Interviewer: What surface does this minibinder cover on its target, the phage gp6-like head-tail connector protein from Sphingomonadaceae? These are the sequences.

Target: MAEPVTLSEIKVHLRIDEDVTDEDEALEAMILAARRTVELRTRRTIVGAAPTLIEADLETARHAIKLLVGTMYADREGGREPGLVQWLLDPLIAFDDGSEP

Starting binder: SRRRRRRNRLFIDEDWLSDILEHQMKKIRGRKSIRRVEYAAEQLDRIIEEDDFSDEQKKILRKFLKKIEELLKKLEKRRQ

Structure prediction before any mutation:
Amino acid sequence: MAEPVTLSEIKVHLRIDEDVTDEDEALEAMILAARRTVELRTRRTIVGAAPTLIEADLETARHAIKLLVGTMYADREGGREPGLVQWLLDPLIAFDDGSEP
Amino acid sequence: SRRRRRRNRLFIDEDWLSDILEHQMKKIRGRKSIRRVEYAAEQLDRIIEEDDFSDEQKKILRKFLKKIEELLKKLEKRRQ
Repeated sequence: MAEPVTLSEIKVHLRIDEDVTDEDEALEAMILAARRTVELRTRRTIVGAAPTLIEADLETARHAIKLLVGTMYADREGGREPGLVQWLLDPLIAFDDGSEP
Repeated sequence: SRRRRRRNRLFIDEDWLSDILEHQMKKIRGRKSIRRVEYAAEQLDRIIEEDDFSDEQKKILRKFLKKIEELLKKLEKRRQ
């Protein structure tokens, strides 16, 4: 039920010292927004009672979340999402429905 | 005076990028749809030029794109 990417991991990604907490609340909001964005675009769930982005798929989702937060953090006045984000998410979209062929 | 944060470049180090691509390759190899692998290659080819990657990051991405294209050739032969 916890976010797949922690505040600590995001601070490492953004190169923010662990003891600098001024932006913790904003960073946590960005993590939540990024995770919900990934869930919406893939039509799969990460947080909840029956998550479907698990194992290797979750690892790919975690990278997409980090990229999204990085963009939000760097471009707070608005900015263009890297195309790499959607490229990572496309194979995760439930087009293959969830049955392994 | 402004040296403010600009949208100049993705801040991805090369080790992190390599890790991302390795995970993605595992996902792509698991797909049985040639069309989806082809789409992934087409989109990556566009993204290499559209996103703000460094020259070194582009080299890594182009090397990866070549791996996807080789996979496509193998999949198309199997499908015959």

Designer: A mostly helical patch with adjoining loops, where leucines and a tryptophan lie among histidines and charged side chains. The structures are predictions, and every effect comes from comparing modelled interfaces, so nothing here is measured. Each mutant is built on the best design so far, the incumbent, and judged against it.

Interviewer: What does L10K/E50Q do, in binder helices 1 and 3?

Designer: It is predicted to be tolerated, with no gain, so the start remains the incumbent. The starting binder has no reliable placement on the target. In the mutant, Lys10 only grazes target Arg15, and Gln50 only grazes target Arg80.

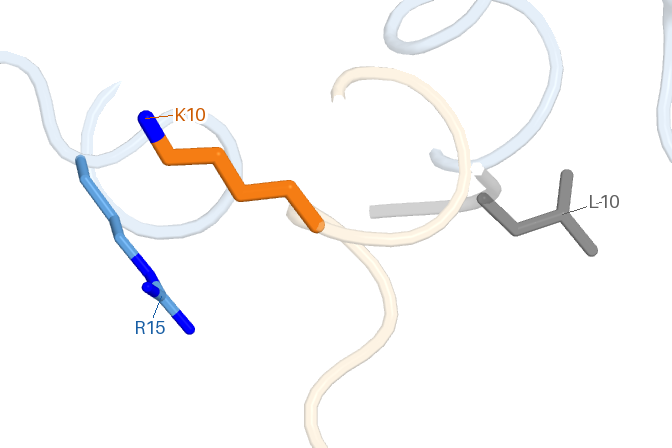
L10K near target Arg15, with the old binder laid onto the new pose, the old side chain gray, the new one orange and target residues blue. The close-ups each come from a single predicted structure, whose polar contacts are dashed; the text follows the consensus of the predictions, so the two can differ.

Interviewer: And R7K/D51N, in helix 1 and a loop?

Designer: That is expected to reduce affinity and is dropped. It keeps a positive charge and removes a negative one, but neither design docks convincingly, so contacts cannot explain the loss.

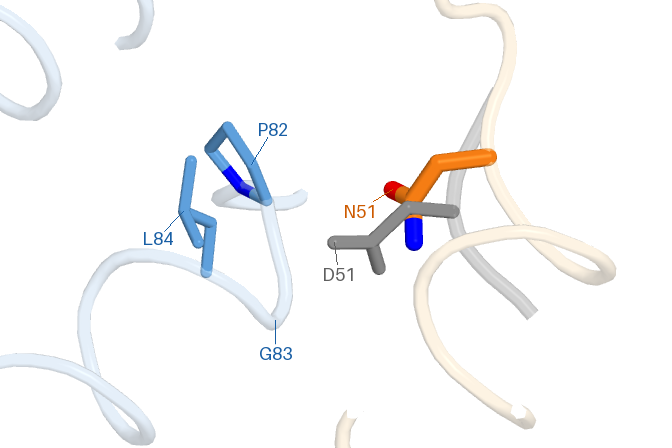
D51N with target Pro82, Gly83 and Leu84.

Interviewer: What about E50Y/F64L, in helices 3 and 4?

Designer: The prediction is neutral, so the incumbent stays. Adding an aromatic ring in one place and removing one elsewhere leaves the pose uncertain.

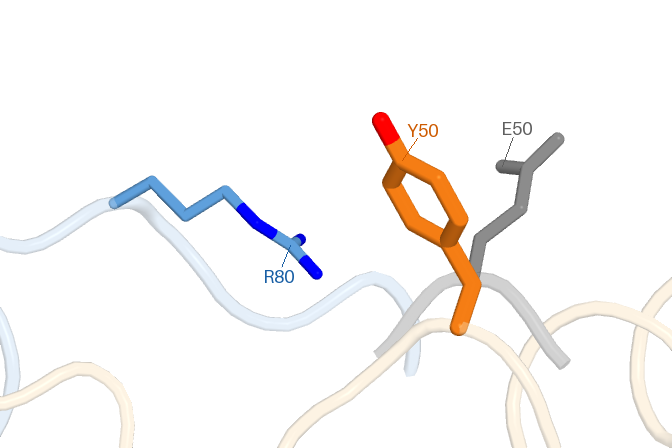
E50Y with target Arg80.

Interviewer: A40S/D51E, in helix 3 and the following loop?

Designer: No real change in affinity is expected, and it is not kept. An extra hydroxyl and a longer acidic side chain do not settle where the binder sits.

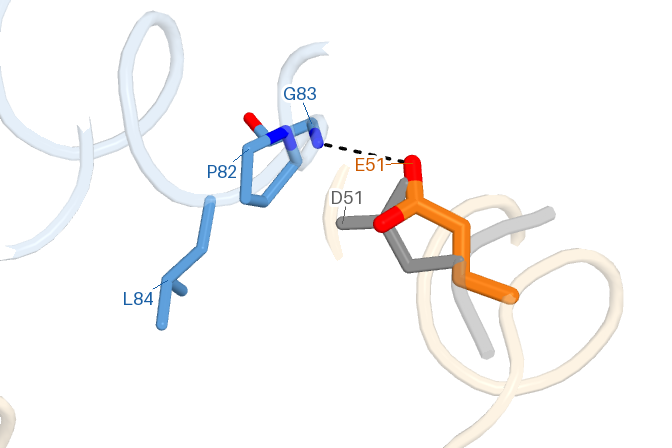
D51E with target Pro82, Gly83 and Leu84.

Interviewer: How does R5E/L44Y fare?

Designer: It is predicted to be damaging and is discarded. It reverses a charge near the binder's amino terminus and puts a larger ring-bearing residue in helix 3, but without a trustworthy pose the cause is unclear.

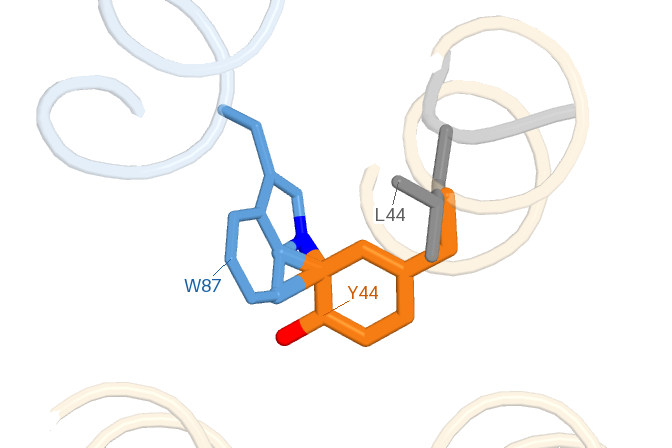
L44Y with target Trp87.

Interviewer: And R31P/L44V, in helices 2 and 3?

Designer: Tolerated, by prediction, without displacing the start. Proline and valine generally suit helices less well than the residues they replace. With the placement still unresolved, a tie says little about either position.

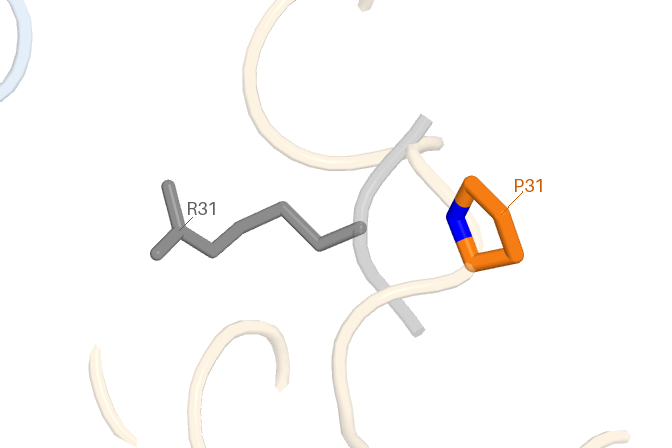
R31P, with the old binder laid onto the new pose and no target residue close enough to draw.

Interviewer: What happens with I20M/E70K, in helices 2 and 4?

Designer: This pair is expected to enhance affinity and becomes the incumbent. The binder now has a defined pose, with Met20 resting against target His63, Leu84 and Leu88. Flexible, unbranched methionine may fit that largely nonpolar patch better than isoleucine. Binder Lys70 makes no consistent target contact, though the two substitutions are not tested separately.

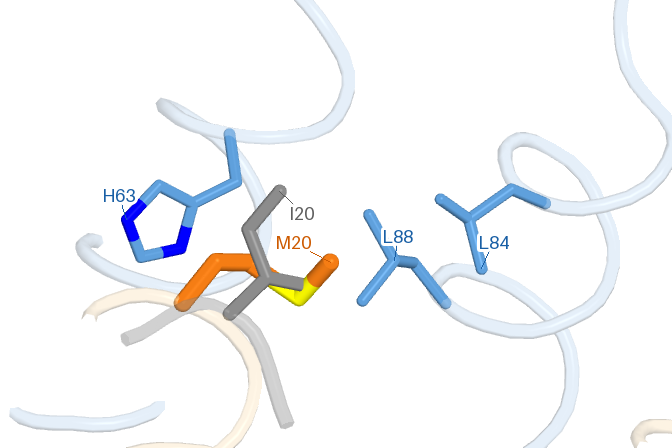
I20M with target His63, Leu84 and Leu88.

Interviewer: D13F/L21D, in a loop and helix 2?

Designer: It is predicted to be severely damaging and is rejected. In the incumbent, Asp13 forms a salt bridge with target Arg15, and Leu21 lies against target Trp87. The mutant no longer docks reliably. Losing the charge pair could be responsible, as could placing a carboxylate, which prefers water, beside the tryptophan ring.

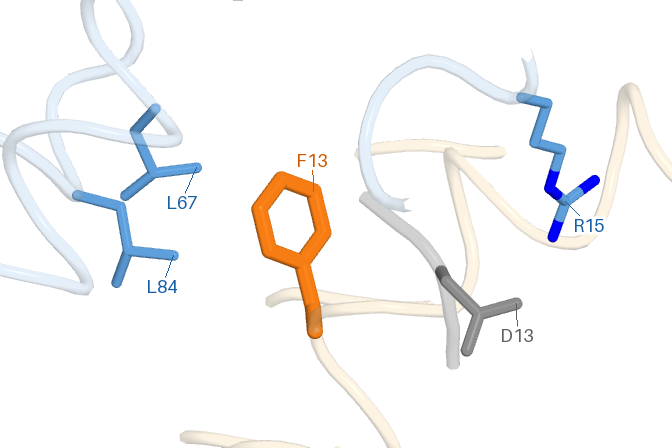
D13F with target Arg15, Leu67 and Leu84.

Interviewer: What of A40Y/F53N, in helix 3 and the loop beyond it?

Designer: Affinity is expected to fall, so the incumbent holds. Binder Tyr40 keeps alanine's backbone hydrogen bond to target Trp87 and adds packing against Trp87 and Pro91. However, Asn53 gives up the contact that Phe53 makes with target Leu84.

The pose also shifts. Binder Glu50 and Asp52 gain salt bridges to target Arg80, while binder Phe11 leaves target Leu14, and binder His23 loses its hydrogen bond to target Ala56 and its packing against Glu59. The new contacts apparently do not repay those losses.

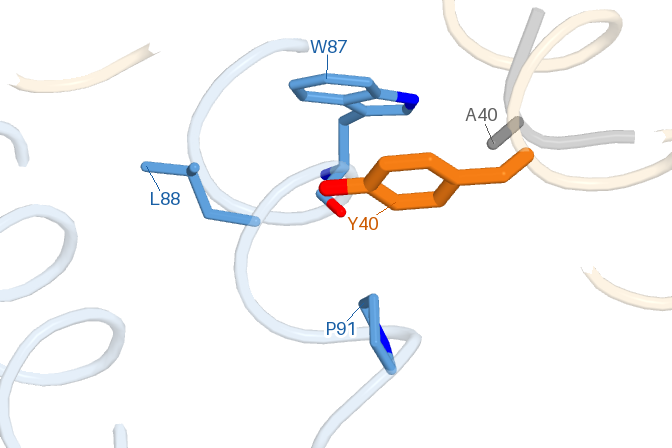
A40Y with target Trp87, Leu88 and Pro91.

Interviewer: And H23T alone, in helix 2?

Designer: That substitution is predicted to be tolerated, but is not carried forward. Binder His23 hydrogen-bonds to target Thr60 and the Ala56 backbone, and leans on Ala56 and Glu59. The shorter threonine merely brushes target Glu59, Thr60 and His63. Elsewhere, binder Phe11 gains target His13 while binder Ile12 loses target Leu67. The tie suggests that the histidine's hydrogen bonds bring little net benefit, perhaps because water can replace them.

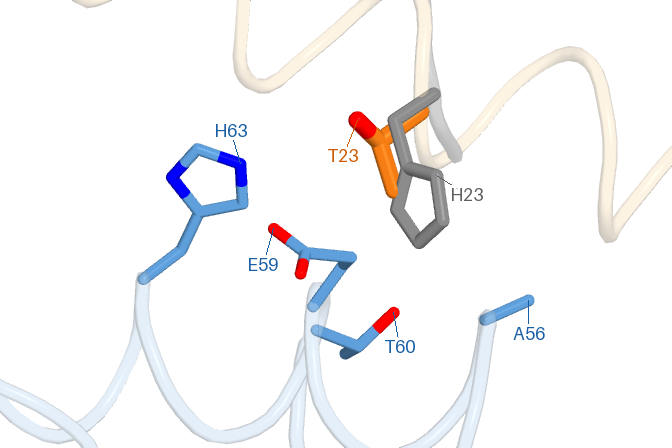
H23T with target Ala56, Glu59, Thr60 and His63.

Interviewer: What does K27I do, a turn further along?

Designer: It is predicted to be advantageous and joins the incumbent. Binder Lys27 has a salt bridge to target Asp57, whereas Ile27 sits against target Ala56. Binder Asp51 also loses contact with target Pro82. An exposed salt bridge often contributes little because both partners are already well hydrated, so covering nonpolar surface is plausibly the better trade here.

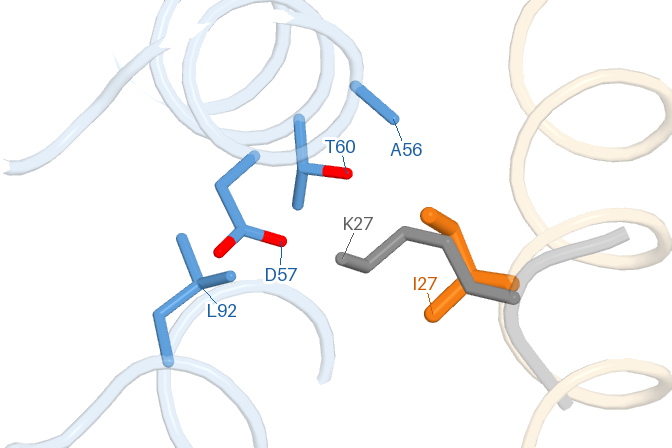
K27I with target Ala56, Asp57, Thr60 and Leu92.

Interviewer: How about W16F/H23F, both in helix 2?

Designer: Together they are expected to enhance affinity, and both are kept. Binder Phe16 meets the same target residues as the tryptophan: His13, His63, Lys66 and Leu67. Binder Phe23 stays against target Ala56 and Glu59 without histidine's hydrogen bonds, which again look dispensable.

Binder Arg4, Asn8 and Leu10 gain contacts with target Asp75, Thr71 and Arg15, respectively, while binder Gln24 loses its hydrogen bond to target Thr60 and binder Ile28 leaves target Trp87. The smaller ring at position 16 may let the amino-terminal region settle closer, but the credit belongs to the pair.

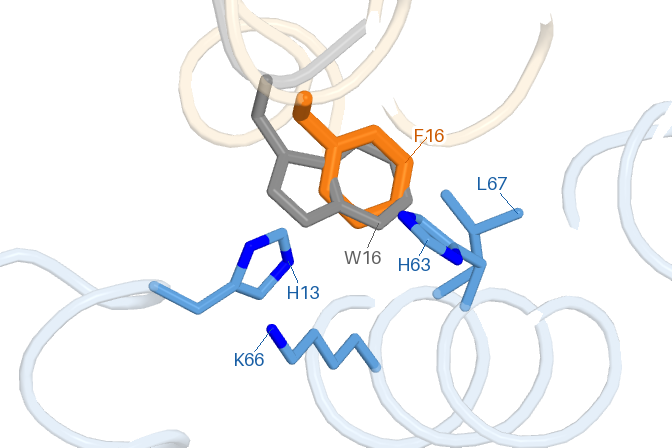
W16F with target His13, His63, Lys66 and Leu67.

Interviewer: And F16T/D19N, in the same helix?

Designer: A large reduction in affinity is expected, so neither is adopted. Binder Thr16 only skims target His63, giving up the ring's packing there and against His13, Lys66 and Leu67. Binder Asn19 retains aspartate's hydrogen bond to target His63 but not its packing. Those new amino-terminal contacts vanish too, although others form at target Pro82 and Leu84. Threonine is probably too small for a site that either aromatic residue can span, though position 19 may contribute.

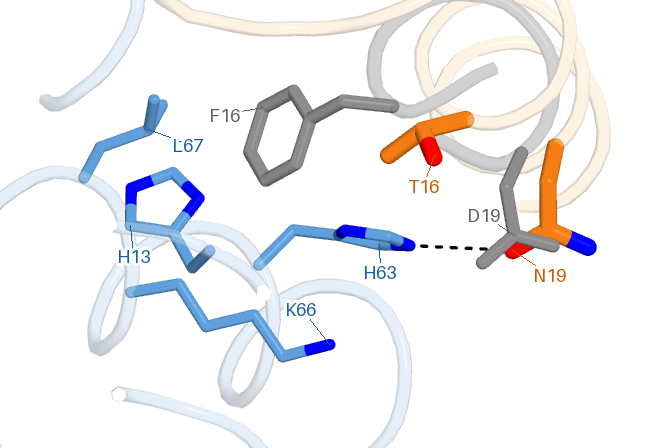
F16T/D19N with target His13, His63, Lys66 and Leu67.

Interviewer: What about R7Y/L21F, in helices 1 and 2?

Designer: The mutant is predicted to be advantageous and takes over as incumbent. Binder Arg7 hardly reaches target Ala74, whereas Tyr7 hydrogen-bonds to target His13 and nestles against Leu67, Gly70 and Pro82. Tyrosine seems suited to this mixed surface, offering both a nonpolar ring and a hydroxyl. Binder Phe21 keeps leucine's contact with target Trp87, now with an aromatic side chain.

Among other changes, binder Gln24 regains its bond to target Thr60 and binder Lys26 meets target Ala56, while binder Phe64 leaves target Trp87. Either substitution, or both, could supply the benefit.

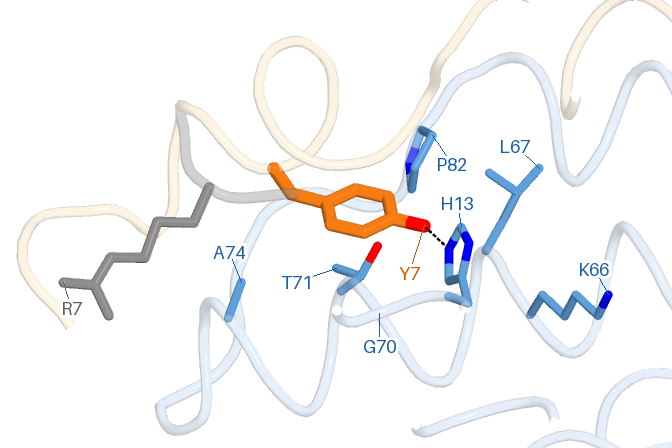
R7Y with target His13, Leu67, Gly70, Ala74 and Pro82.

Interviewer: D19R/Q24E, within helix 2?

Designer: Strongly damaging is the prediction, and the incumbent stands. Binder Asp19 hydrogen-bonds to target His63 and packs against it, while Arg19 scarcely makes contact. Binder Glu24 still bonds to target Thr60 and lies against Trp87 and Leu88, but loses glutamine's hydrogen bond to the Trp87 backbone. Glutamate lacks the amide's hydrogen donor and brings charge beside nonpolar groups, so both substitutions could be costly. A new salt bridge from binder Arg4 to target Asp75 does not compensate.

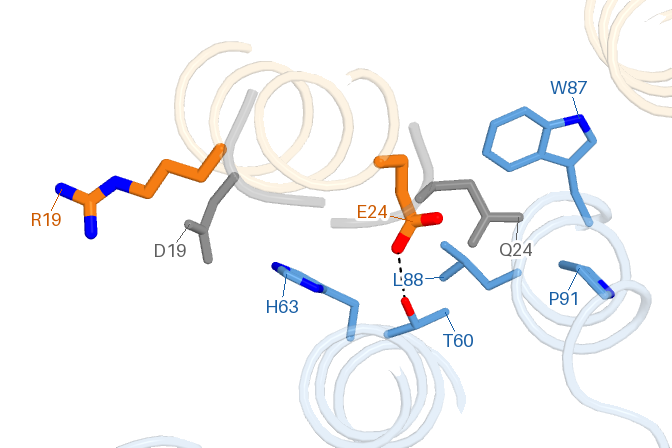
D19R/Q24E with target Thr60, His63, Trp87, Leu88 and Pro91.

Interviewer: And F21D/K26Y, also in helix 2?

Designer: It is expected to reduce affinity sharply and is set aside. Binder Phe21 rests on target Trp87 and binder Lys26 on target Ala56, but neither replacement holds a lasting contact. Binder Gln24 also loses its bond to target Thr60. Both mutants containing Asp21 fare very poorly, which suggests this position needs a hydrophobic side chain, although each carries another substitution.

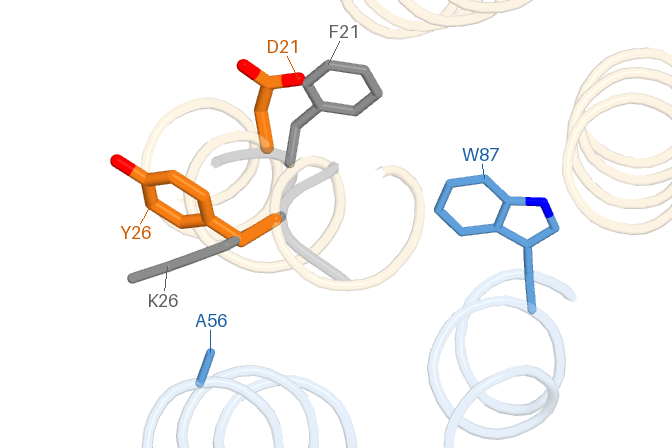
F21D/K26Y with target Ala56 and Trp87.

Interviewer: Which design comes out best overall?

Designer: The one carrying R7Y/W16F/I20M/L21F/H23F/K27I/E70K. These substitutions together are expected to enhance affinity greatly over the start, and the interface is modelled with confidence.

Final binder: SRRRRRYNRLFIDEDFLSDMFEFQMKIIRGRKSIRRVEYAAEQLDRIIEEDDFSDEQKKILRKFLKKIEKLLKKLEKRRQ

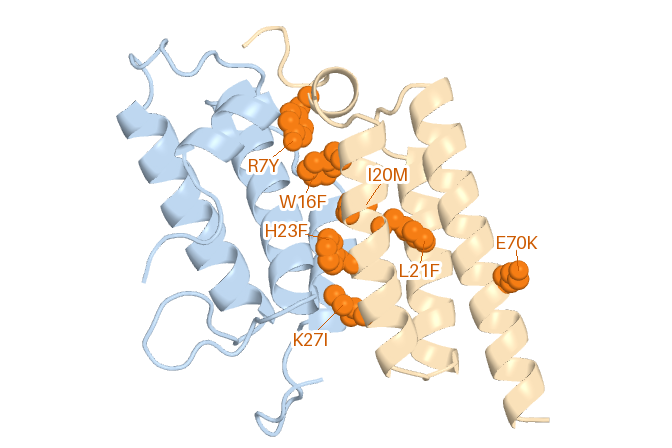
The whole final complex, with the target pale blue, the binder pale orange and side chains that differ from the start as orange spheres.

Interviewer: What does this target want from a binder?

Designer: The predictions favor a largely hydrophobic face on binder helix 2. That means an aromatic ring at 16 against target His13, His63, Lys66 and Leu67, methionine at 20 against His63, Leu84 and Leu88, and phenylalanine or leucine at 21 against Trp87. Isoleucine at 27, by target Ala56, Pro91 and Leu92, is the only gain traced to a single substitution. Position 23 appears more permissive. Binder Leu44, Ile47, Phe53 and Ile68 extend the nonpolar cover over target Leu84 and Trp87.

Around that core, the favored design has polar partners: binder Tyr7 for target His13, Asp19 for target His63, Gln24 for target Thr60 and the Trp87 backbone, and Asp13 and Asp51 for target Arg15 and Arg80. On the evidence of paired substitutions, the predictions argue against aspartate at 21, a small polar residue at 16, replacing Asp19 and Gln24 with arginine and glutamate, and adding bulk at 40 while giving up the ring at 53.